The target was a thiol:disulfide interchange protein from Caballeronia: MIGLRSLPAAFVISSALLLSGQTATADEEASATQMQGRQIDFASLPLDHAIKTVQGNGRRKLAVFADPYCPYCAALERRLWQVSDVTIYTFLFPILTAESKPMAAAIWCAPERAKAWRAWMLDGRPPARASCDCAPLESNLALAQGLGVRITPTIIVANGELVTGAIRLDDLKSLLTP

The starting design was a 63-residue minibinder: QPYRESYRRVAEGAKDPEGREDAKIFIRFAEYELNNGFKFSDEERRELEELLAYQKKVLEENQ

Structure prediction before any mutation:
Amino acid sequence: MIGLRSLPAAFVISSALLLSGQTATADEEASATQMQGRQIDFASLPLDHAIKTVQGNGRRKLAVFADPYCPYCAALERRLWQVSDVTIYTFLFPILTAESKPMAAAIWCAPERAKAWRAWMLDGRPPARASCDCAPLESNLALAQGLGVRITPTIIVANGELVTGAIRLDDLKSLLTP
Amino acid sequence: QPYRESYRRVAEGAKDPEGREDAKIFIRFAEYELNNGFKFSDEERRELEELLAYQKKVLEENQ
Repeated sequence: MIGLRSLPAAFVISSALLLSGQTATADEEASATQMQGRQIDFASLPLDHAIKTVQGNGRRKLAVFADPYCPYCAALERRLWQVSDVTIYTFLFPILTAESKPMAAAIWCAPERAKAWRAWMLDGRPPARASCDCAPLESNLALAQGLGVRITPTIIVANGELVTGAIRLDDLKSLLTP
Repeated sequence: QPYRESYRRVAEGAKDPEGREDAKIFIRFAEYELNNGFKFSDEERRELEELLAYQKKVLEENQ
């Protein structure tokens, strides 16, 4: 249950810094400093376990760890929709509520998973029930754990930088500028 | 606990166009959960309903 359930305490560190404030709100979390200074090898990500969305020529790449019941993830998705020439790899990361895993599974198993993801996140239209091999969802949970990703949304930029939170559109465009 | 703080921050940001869209998104998620069989304790439900009312009030005040 989004908004009311206590999930990983990693959202709450000793700092007064907040999720939406000035992007990378996890930057207020001194205890998350290892993740902030970390460079991820983008090429090593298992991209076939992500929902791939291509806009324009798709030349610029980013990855997002997102939960289908995370309203900040939906806010980021709406901003991503406004960006041209990007390929977005969404790793479904169902950690927020008991309902997160079945919703993630329905989206992942949808015939057109990128359309199902956006219909849900942007328009609130739930996917039809569907089943398939959801090993990729379990893989995404393990991947996030190994990367120290505990917050949704978490963005991985092509240069390996991690950014947390539903950053504003201007900041998102800046992250994508070569 | 983090969700309570997030809803409050989003409401406070509704004073600009991007923040207003975020608040509308938060309202949509809250209403879906309240209306679609999510399990809440009585306290959790009350808290979500209060946050929803607060966000709607801020949206109305910022039009």

The target's site centred on Tyr69, Cys70, Pro71 and Tyr72, with Ala74, Ala75, Trp120 and Met121 extending a largely nonpolar surface. Arg78, Arg79 and Arg168 formed a positive patch on one side, and Leu96 and Glu99 lay toward the other.

Every structure and every change in binding here came from computation rather than measurement. All mutations were in the binder, and each round was compared with the template, the best design up to then.

## Round 1

Proline 2 to glutamate, tyrosine 3 to phenylalanine, arginine 9 to alanine and lysine 39 to aspartate were together predicted to be neutral. Tyr3 had rested against the target's Arg5 and Leu96, whereas phenylalanine held no lasting contact in the shifted pose. The other positions had contributed little, so these peripheral contacts seemed dispensable. The starting design remained the template.

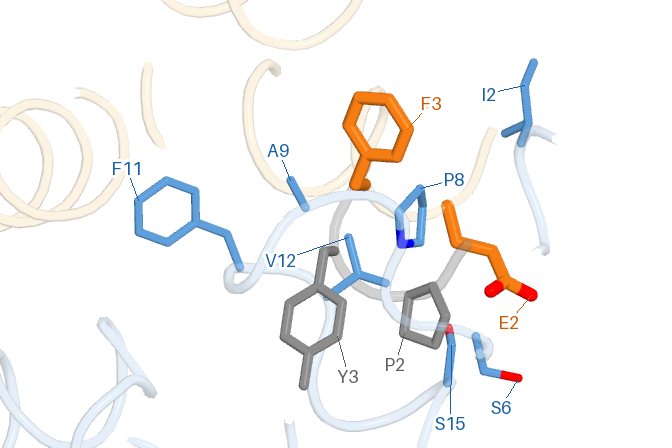
Tyrosine 3 to phenylalanine and proline 2 to glutamate near target Ile2, Ser6 and Pro8, with old side chains gray, new ones orange and target residues blue. These views use one predicted model apiece and draw its polar contacts as dashes; the discussion ignores those that don't recur across predictions.

## Round 2

With arginine 9 to phenylalanine, aspartate 22 to glutamine and phenylalanine 29 to tyrosine, the design underperformed badly in silico. It could not be placed reliably on the target. Asp22 had formed a salt bridge with target Arg79, and Phe29 had nestled among target Tyr69, Cys70, Pro71, Ala74 and Met121. Losing the charge or pushing a hydroxyl into that nonpolar hollow might have been responsible.

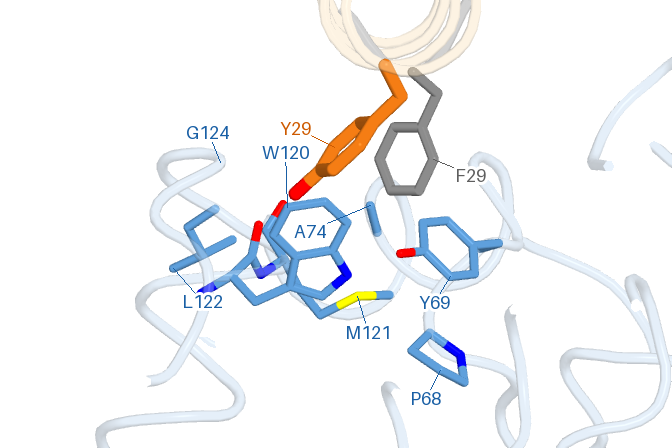
Phenylalanine 29 to tyrosine, overlaid on the earlier pose, near target Tyr69, Ala74, Trp120 and Met121.

## Round 3

Proline 2 to isoleucine and glutamate 18 to alanine were predicted to diminish binding. Position 2 made no stable contact in either form. Glu18, however, had packed against and salt-bridged target Arg79 and Arg168, while hydrogen bonding to the backbone of Leu169. Alanine kept none of this, and the binder's Asp16 also lost its bridge to Arg168 as the pose shifted. The missing carboxylate was the likelier cause.

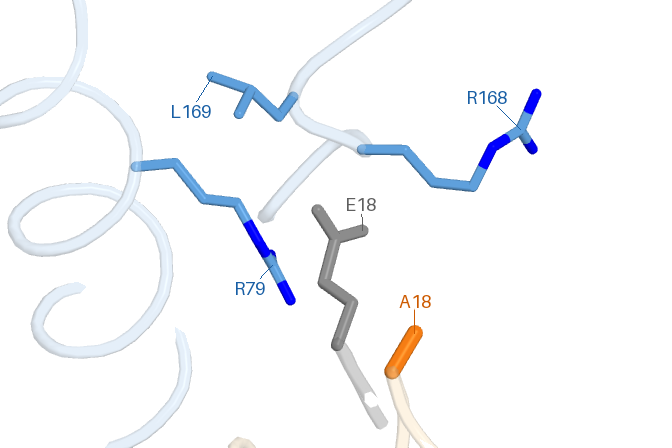
Glutamate 18 to alanine beside target Arg79, Arg168 and Leu169.

## Round 4

Serine 6 to tyrosine, glutamate 18 to aspartate, phenylalanine 38 to valine and glutamate 44 to tyrosine gave a design far inferior by the score. No trustworthy binding mode emerged. Ser6 had sat against target Tyr72, and Phe38 against target Tyr69 and Glu99. Enlarging one, shrinking the other and shortening the acid at 18 could each have hurt.

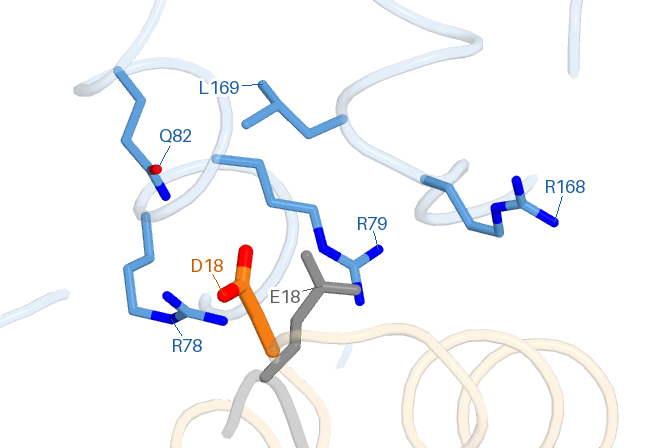
Glutamate 18 to aspartate near target Arg78, Arg79, Arg168 and Leu169.

## Round 5

A variant carrying glutamate 18 to aspartate and phenylalanine 26 to isoleucine was predicted to bind much more weakly. In a different pose, Asp18 only grazed target Arg78 and Leu169. Ile26 kept the contact with target Pro71 but exchanged Tyr72 for Ala75. Aspartate has glutamate's charge and one less carbon, which suggested that reach mattered, although losing the ring at 26 may have contributed.

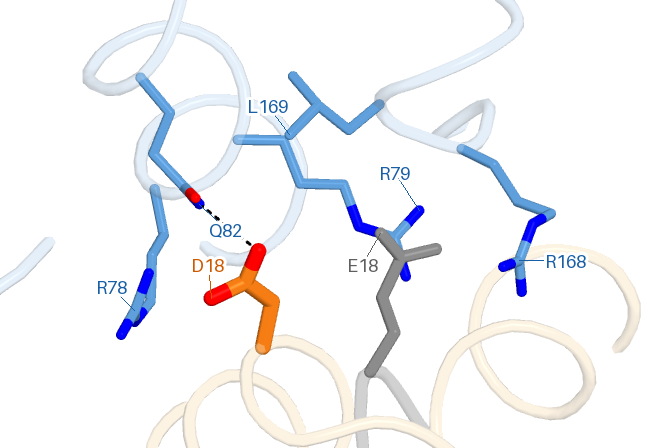
Glutamate 18 to aspartate, with target Arg78, Arg79, Gln82, Arg168 and Leu169.

## Round 6

Arginine 9 to serine, arginine 28 to methionine and glutamate 47 to isoleucine were predicted to be strongly deleterious. Arg28 had hydrogen bonded to the backbone of target Trp120 and Met121 and leaned on Asp123 and Gly124. Methionine, whose side chain cannot donate such bonds, made no persistent contact. Since positions 9 and 47 had little or no part in the interface, Arg28 was the main suspect.

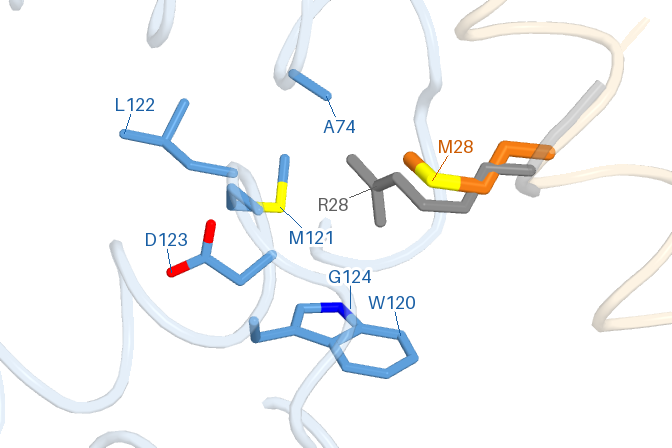
Arginine 28 to methionine beside the target stretch from Trp120 to Gly124.

## Round 7

The combination of arginine 28 to asparagine, phenylalanine 38 to valine, glutamate 44 to methionine and glutamate 47 to leucine underperformed by a wide margin in silico. Its placement was too uncertain to read new contacts. Asparagine can donate hydrogen bonds but was probably too short to reach the target backbone as Arg28 had. Valine also removed the ring that had met target Tyr69.

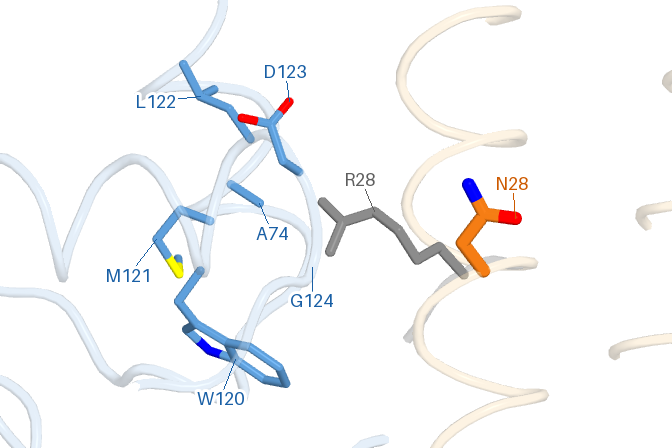
Arginine 28 to asparagine, overlaid on the earlier pose, near target Trp120, Met121 and Gly124.

## Round 8

Glutamate 18 to arginine and aspartate 22 to tryptophan were predicted to diminish binding sharply. The model found no convincing arrangement for the complex. Both acids had paired with target Arg79, and Glu18 with Arg168 too. A positive charge and a bulky ring presumably brought repulsion and crowding to this basic patch.

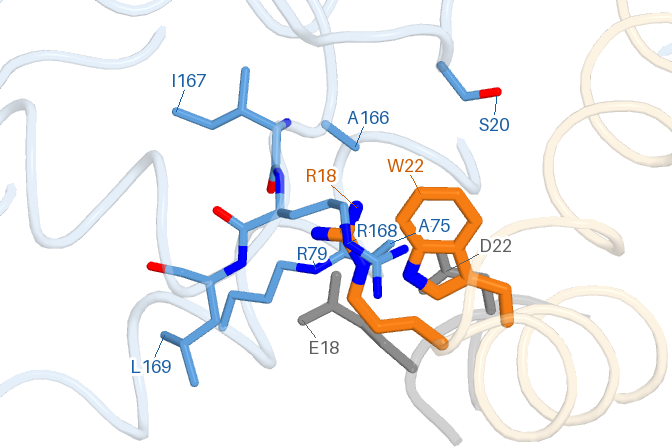
Glutamate 18 to arginine and aspartate 22 to tryptophan, overlaid on the earlier pose, near target Ala75, Arg79 and Arg168.

## Round 9

Tyrosine 32 to phenylalanine and glutamate 33 to arginine left the design about level by the score, and the template stood. Phe32 packed against target Tyr69 and Trp120 just as tyrosine had, suggesting that the ring mattered more than the hydroxyl. Position 33 merely traded a glancing contact with target Tyr69 for one with Thr97 as the pose shifted.

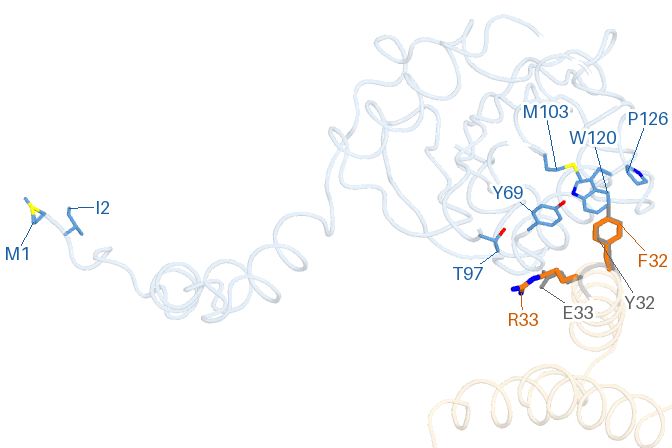
Tyrosine 32 to phenylalanine and glutamate 33 to arginine near target Tyr69, Thr97 and Trp120.

## Round 10

Pairing glutamate 18 to alanine with phenylalanine 26 to glutamate was predicted to be severely deleterious. No dependable pose remained. The drop exceeded that of round 3, which also carried Ala18, so replacing the ring against target Pro71 and Tyr72 with a charge probably added a penalty of its own.

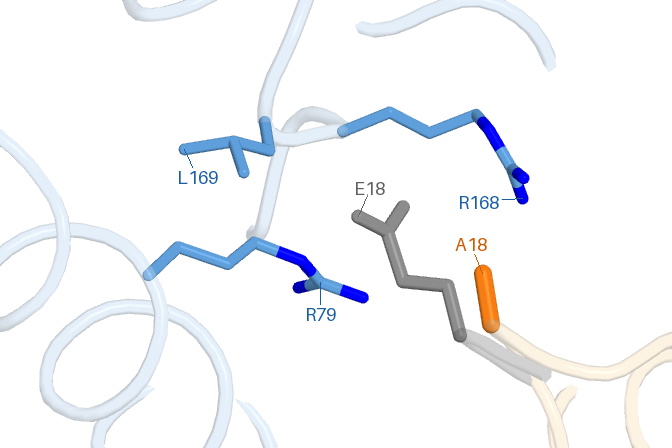
Glutamate 18 to alanine, overlaid on the earlier pose, beside target Arg79, Arg168 and Leu169.

## Round 11

After arginine 9 to tyrosine, glutamate 18 to aspartate, phenylalanine 38 to lysine and lysine 39 to isoleucine, the design was predicted to bind far more weakly. Asp18 bridged target Arg78 and Arg79 but missed Arg168 and Leu169, so salt bridges alone apparently could not replace the glutamate's network. Lys38 kept target Glu99 but lost Tyr69. New packing of the binder's Tyr9 on target Tyr72, and Pro2 on target Leu96, did not compensate.

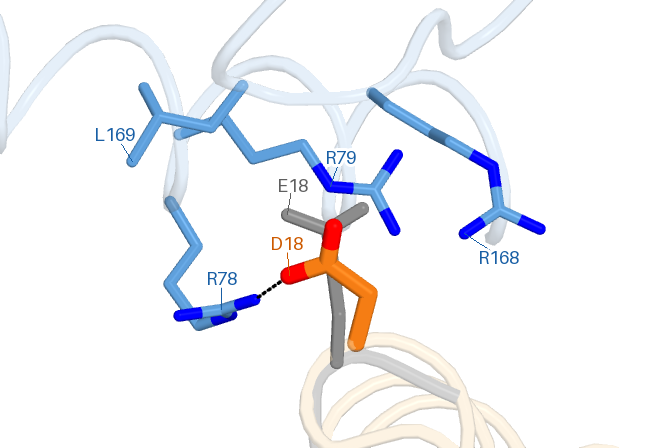
Glutamate 18 to aspartate among target Arg78, Arg79, Arg168 and Leu169.

## Round 12

With glutamine 1 to glycine, valine 10 to alanine, phenylalanine 26 to histidine and glutamate 50 to aspartate, the design outperformed the template in silico and replaced it. His26 packed on target Pro71 and Tyr72, as phenylalanine had, consistent with a flat ring suiting that spot. The pose shifted, and Ala10 gave up valine's faint touch on Tyr72. Positions 1 and 50 made no regular contact. These contacts did not explain the gain.

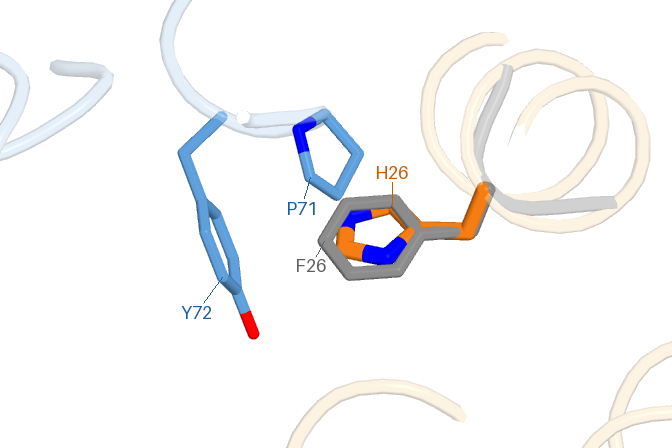
Phenylalanine 26 to histidine against target Pro71 and Tyr72.

## Round 13

Glutamate 18 to aspartate, tyrosine 32 to phenylalanine and glutamate 33 to leucine proved markedly inferior by the score. The binder adopted another pose, in which Asp18 engaged only target Arg78. Phe32 retained target Tyr69 and Trp120, and Leu33 packed on target Ala9 and Tyr69. Because Phe32 had been tolerated in round 9, suspicion again fell mainly on the shortened acid.

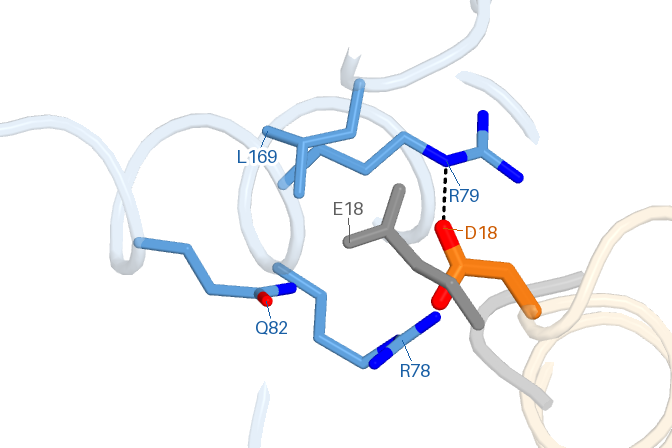
Glutamate 18 to aspartate, with the old binder overlaid on the new pose, near target Arg78, Arg79 and Leu169.

## Round 14

Arginine 28 to glutamate, phenylalanine 29 to valine, glutamate 33 to alanine and lysine 39 to leucine were predicted to diminish binding greatly. The complex could not be modelled with confidence. Glutamate could not supply Arg28's hydrogen bonds to the backbone of target Trp120 and Met121, and valine probably underfilled the hollow that Phe29 had occupied. Positions 33 and 39 had only brushed the target.

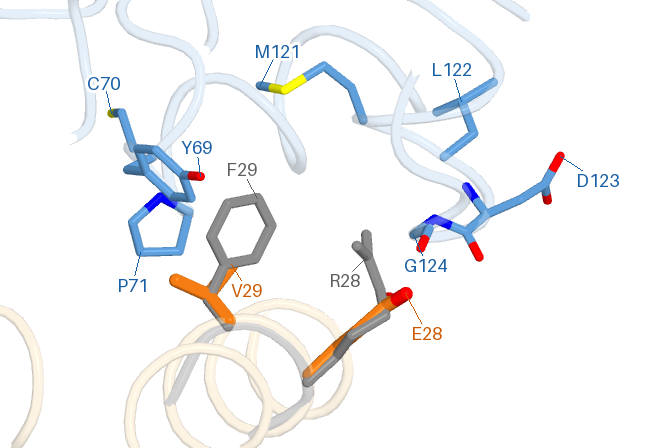
Phenylalanine 29 to valine and arginine 28 to glutamate, overlaid on the earlier pose, near target Tyr69, Pro71 and Met121.

## Round 15

Phenylalanine 40 to leucine and glutamine 55 to leucine were predicted to boost binding, and both joined the template. Neither position held a contact with the target, before or after. Elsewhere, the binder's Ser6 gained packing on target Tyr72, Tyr7 settled on Pro71, and the Ala10 backbone hydrogen bonded to Tyr72, while Phe29 lost target Met121. Altered packing within the binder may have seated its first helix better.

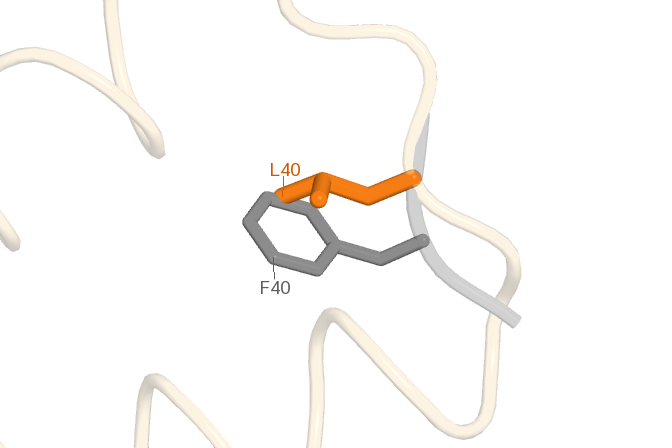
Phenylalanine 40 to leucine, with no target residue near enough to draw.

## Round 16

Tyrosine 3 to aspartate, arginine 4 to phenylalanine and glutamate 33 to isoleucine were predicted to be beneficial and were carried forward. Asp3 only skimmed target Leu96, where tyrosine had packed, and Phe4 and Ile33 made no sustained contact. However, the binder's Gly1 gained a backbone-to-backbone hydrogen bond with Leu96, and Phe29 gained packing on target Trp120. The benefit seemed indirect and could not be assigned to one mutation.

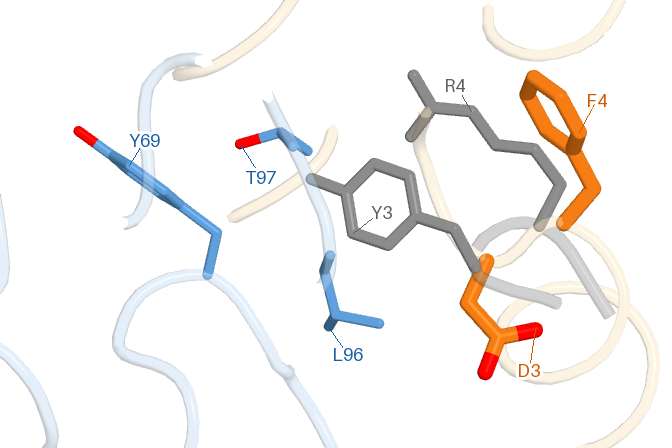
Tyrosine 3 to aspartate and arginine 4 to phenylalanine near target Tyr69, Leu96 and Thr97.

The best design overall combined the mutations of rounds 12, 15 and 16: GPDFESYRRAAEGAKDPEGREDAKIHIRFAEYILNNGFKLSDEERRELEDLLAYLKKVLEENQ

It was far superior to the start by the score, and its interface was predicted with confidence.

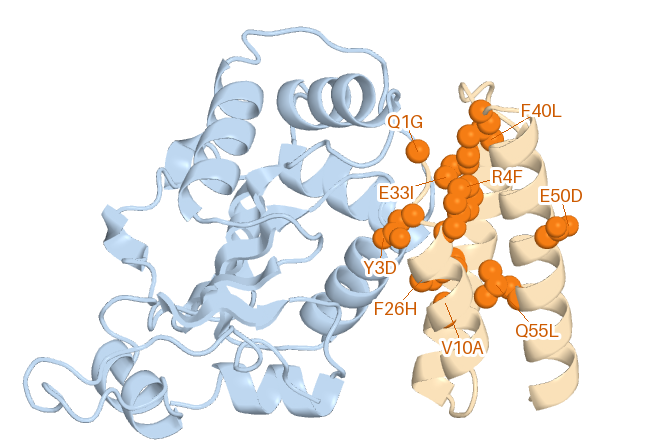
The final complex, with the target pale blue, the binder pale orange and side chains differing from the start as orange spheres.

Because mutations always came in groups, the lessons for single positions were inferences. The predictions favored a binder whose second helix met the target's arginines with acids: Glu18 reaching Arg79, Arg168 and the Leu169 backbone, supported by Asp16, Glu21 and Asp22. On the nonpolar surface, they favored the binder's Ile25 and Phe29 around target Pro71 and Ala74, a ring such as histidine at 26 against Pro71 and Tyr72, and aromatics at 32 and 38 against Tyr69. At 28, they favored arginine, a long hydrogen-bond donor for the backbone of target Trp120 and Met121.

The changes to avoid were shortening or removing the acid at 18, replacing Asp22, Arg28 or Phe29, and losing the rings at 26 or 38, all of which appeared only in designs predicted to bind more weakly. The predicted gains came from preserving that core while changing mostly residues at or beyond the rim, as the binder's N-terminal segment picked up contacts with target Pro71, Tyr72 and Leu96.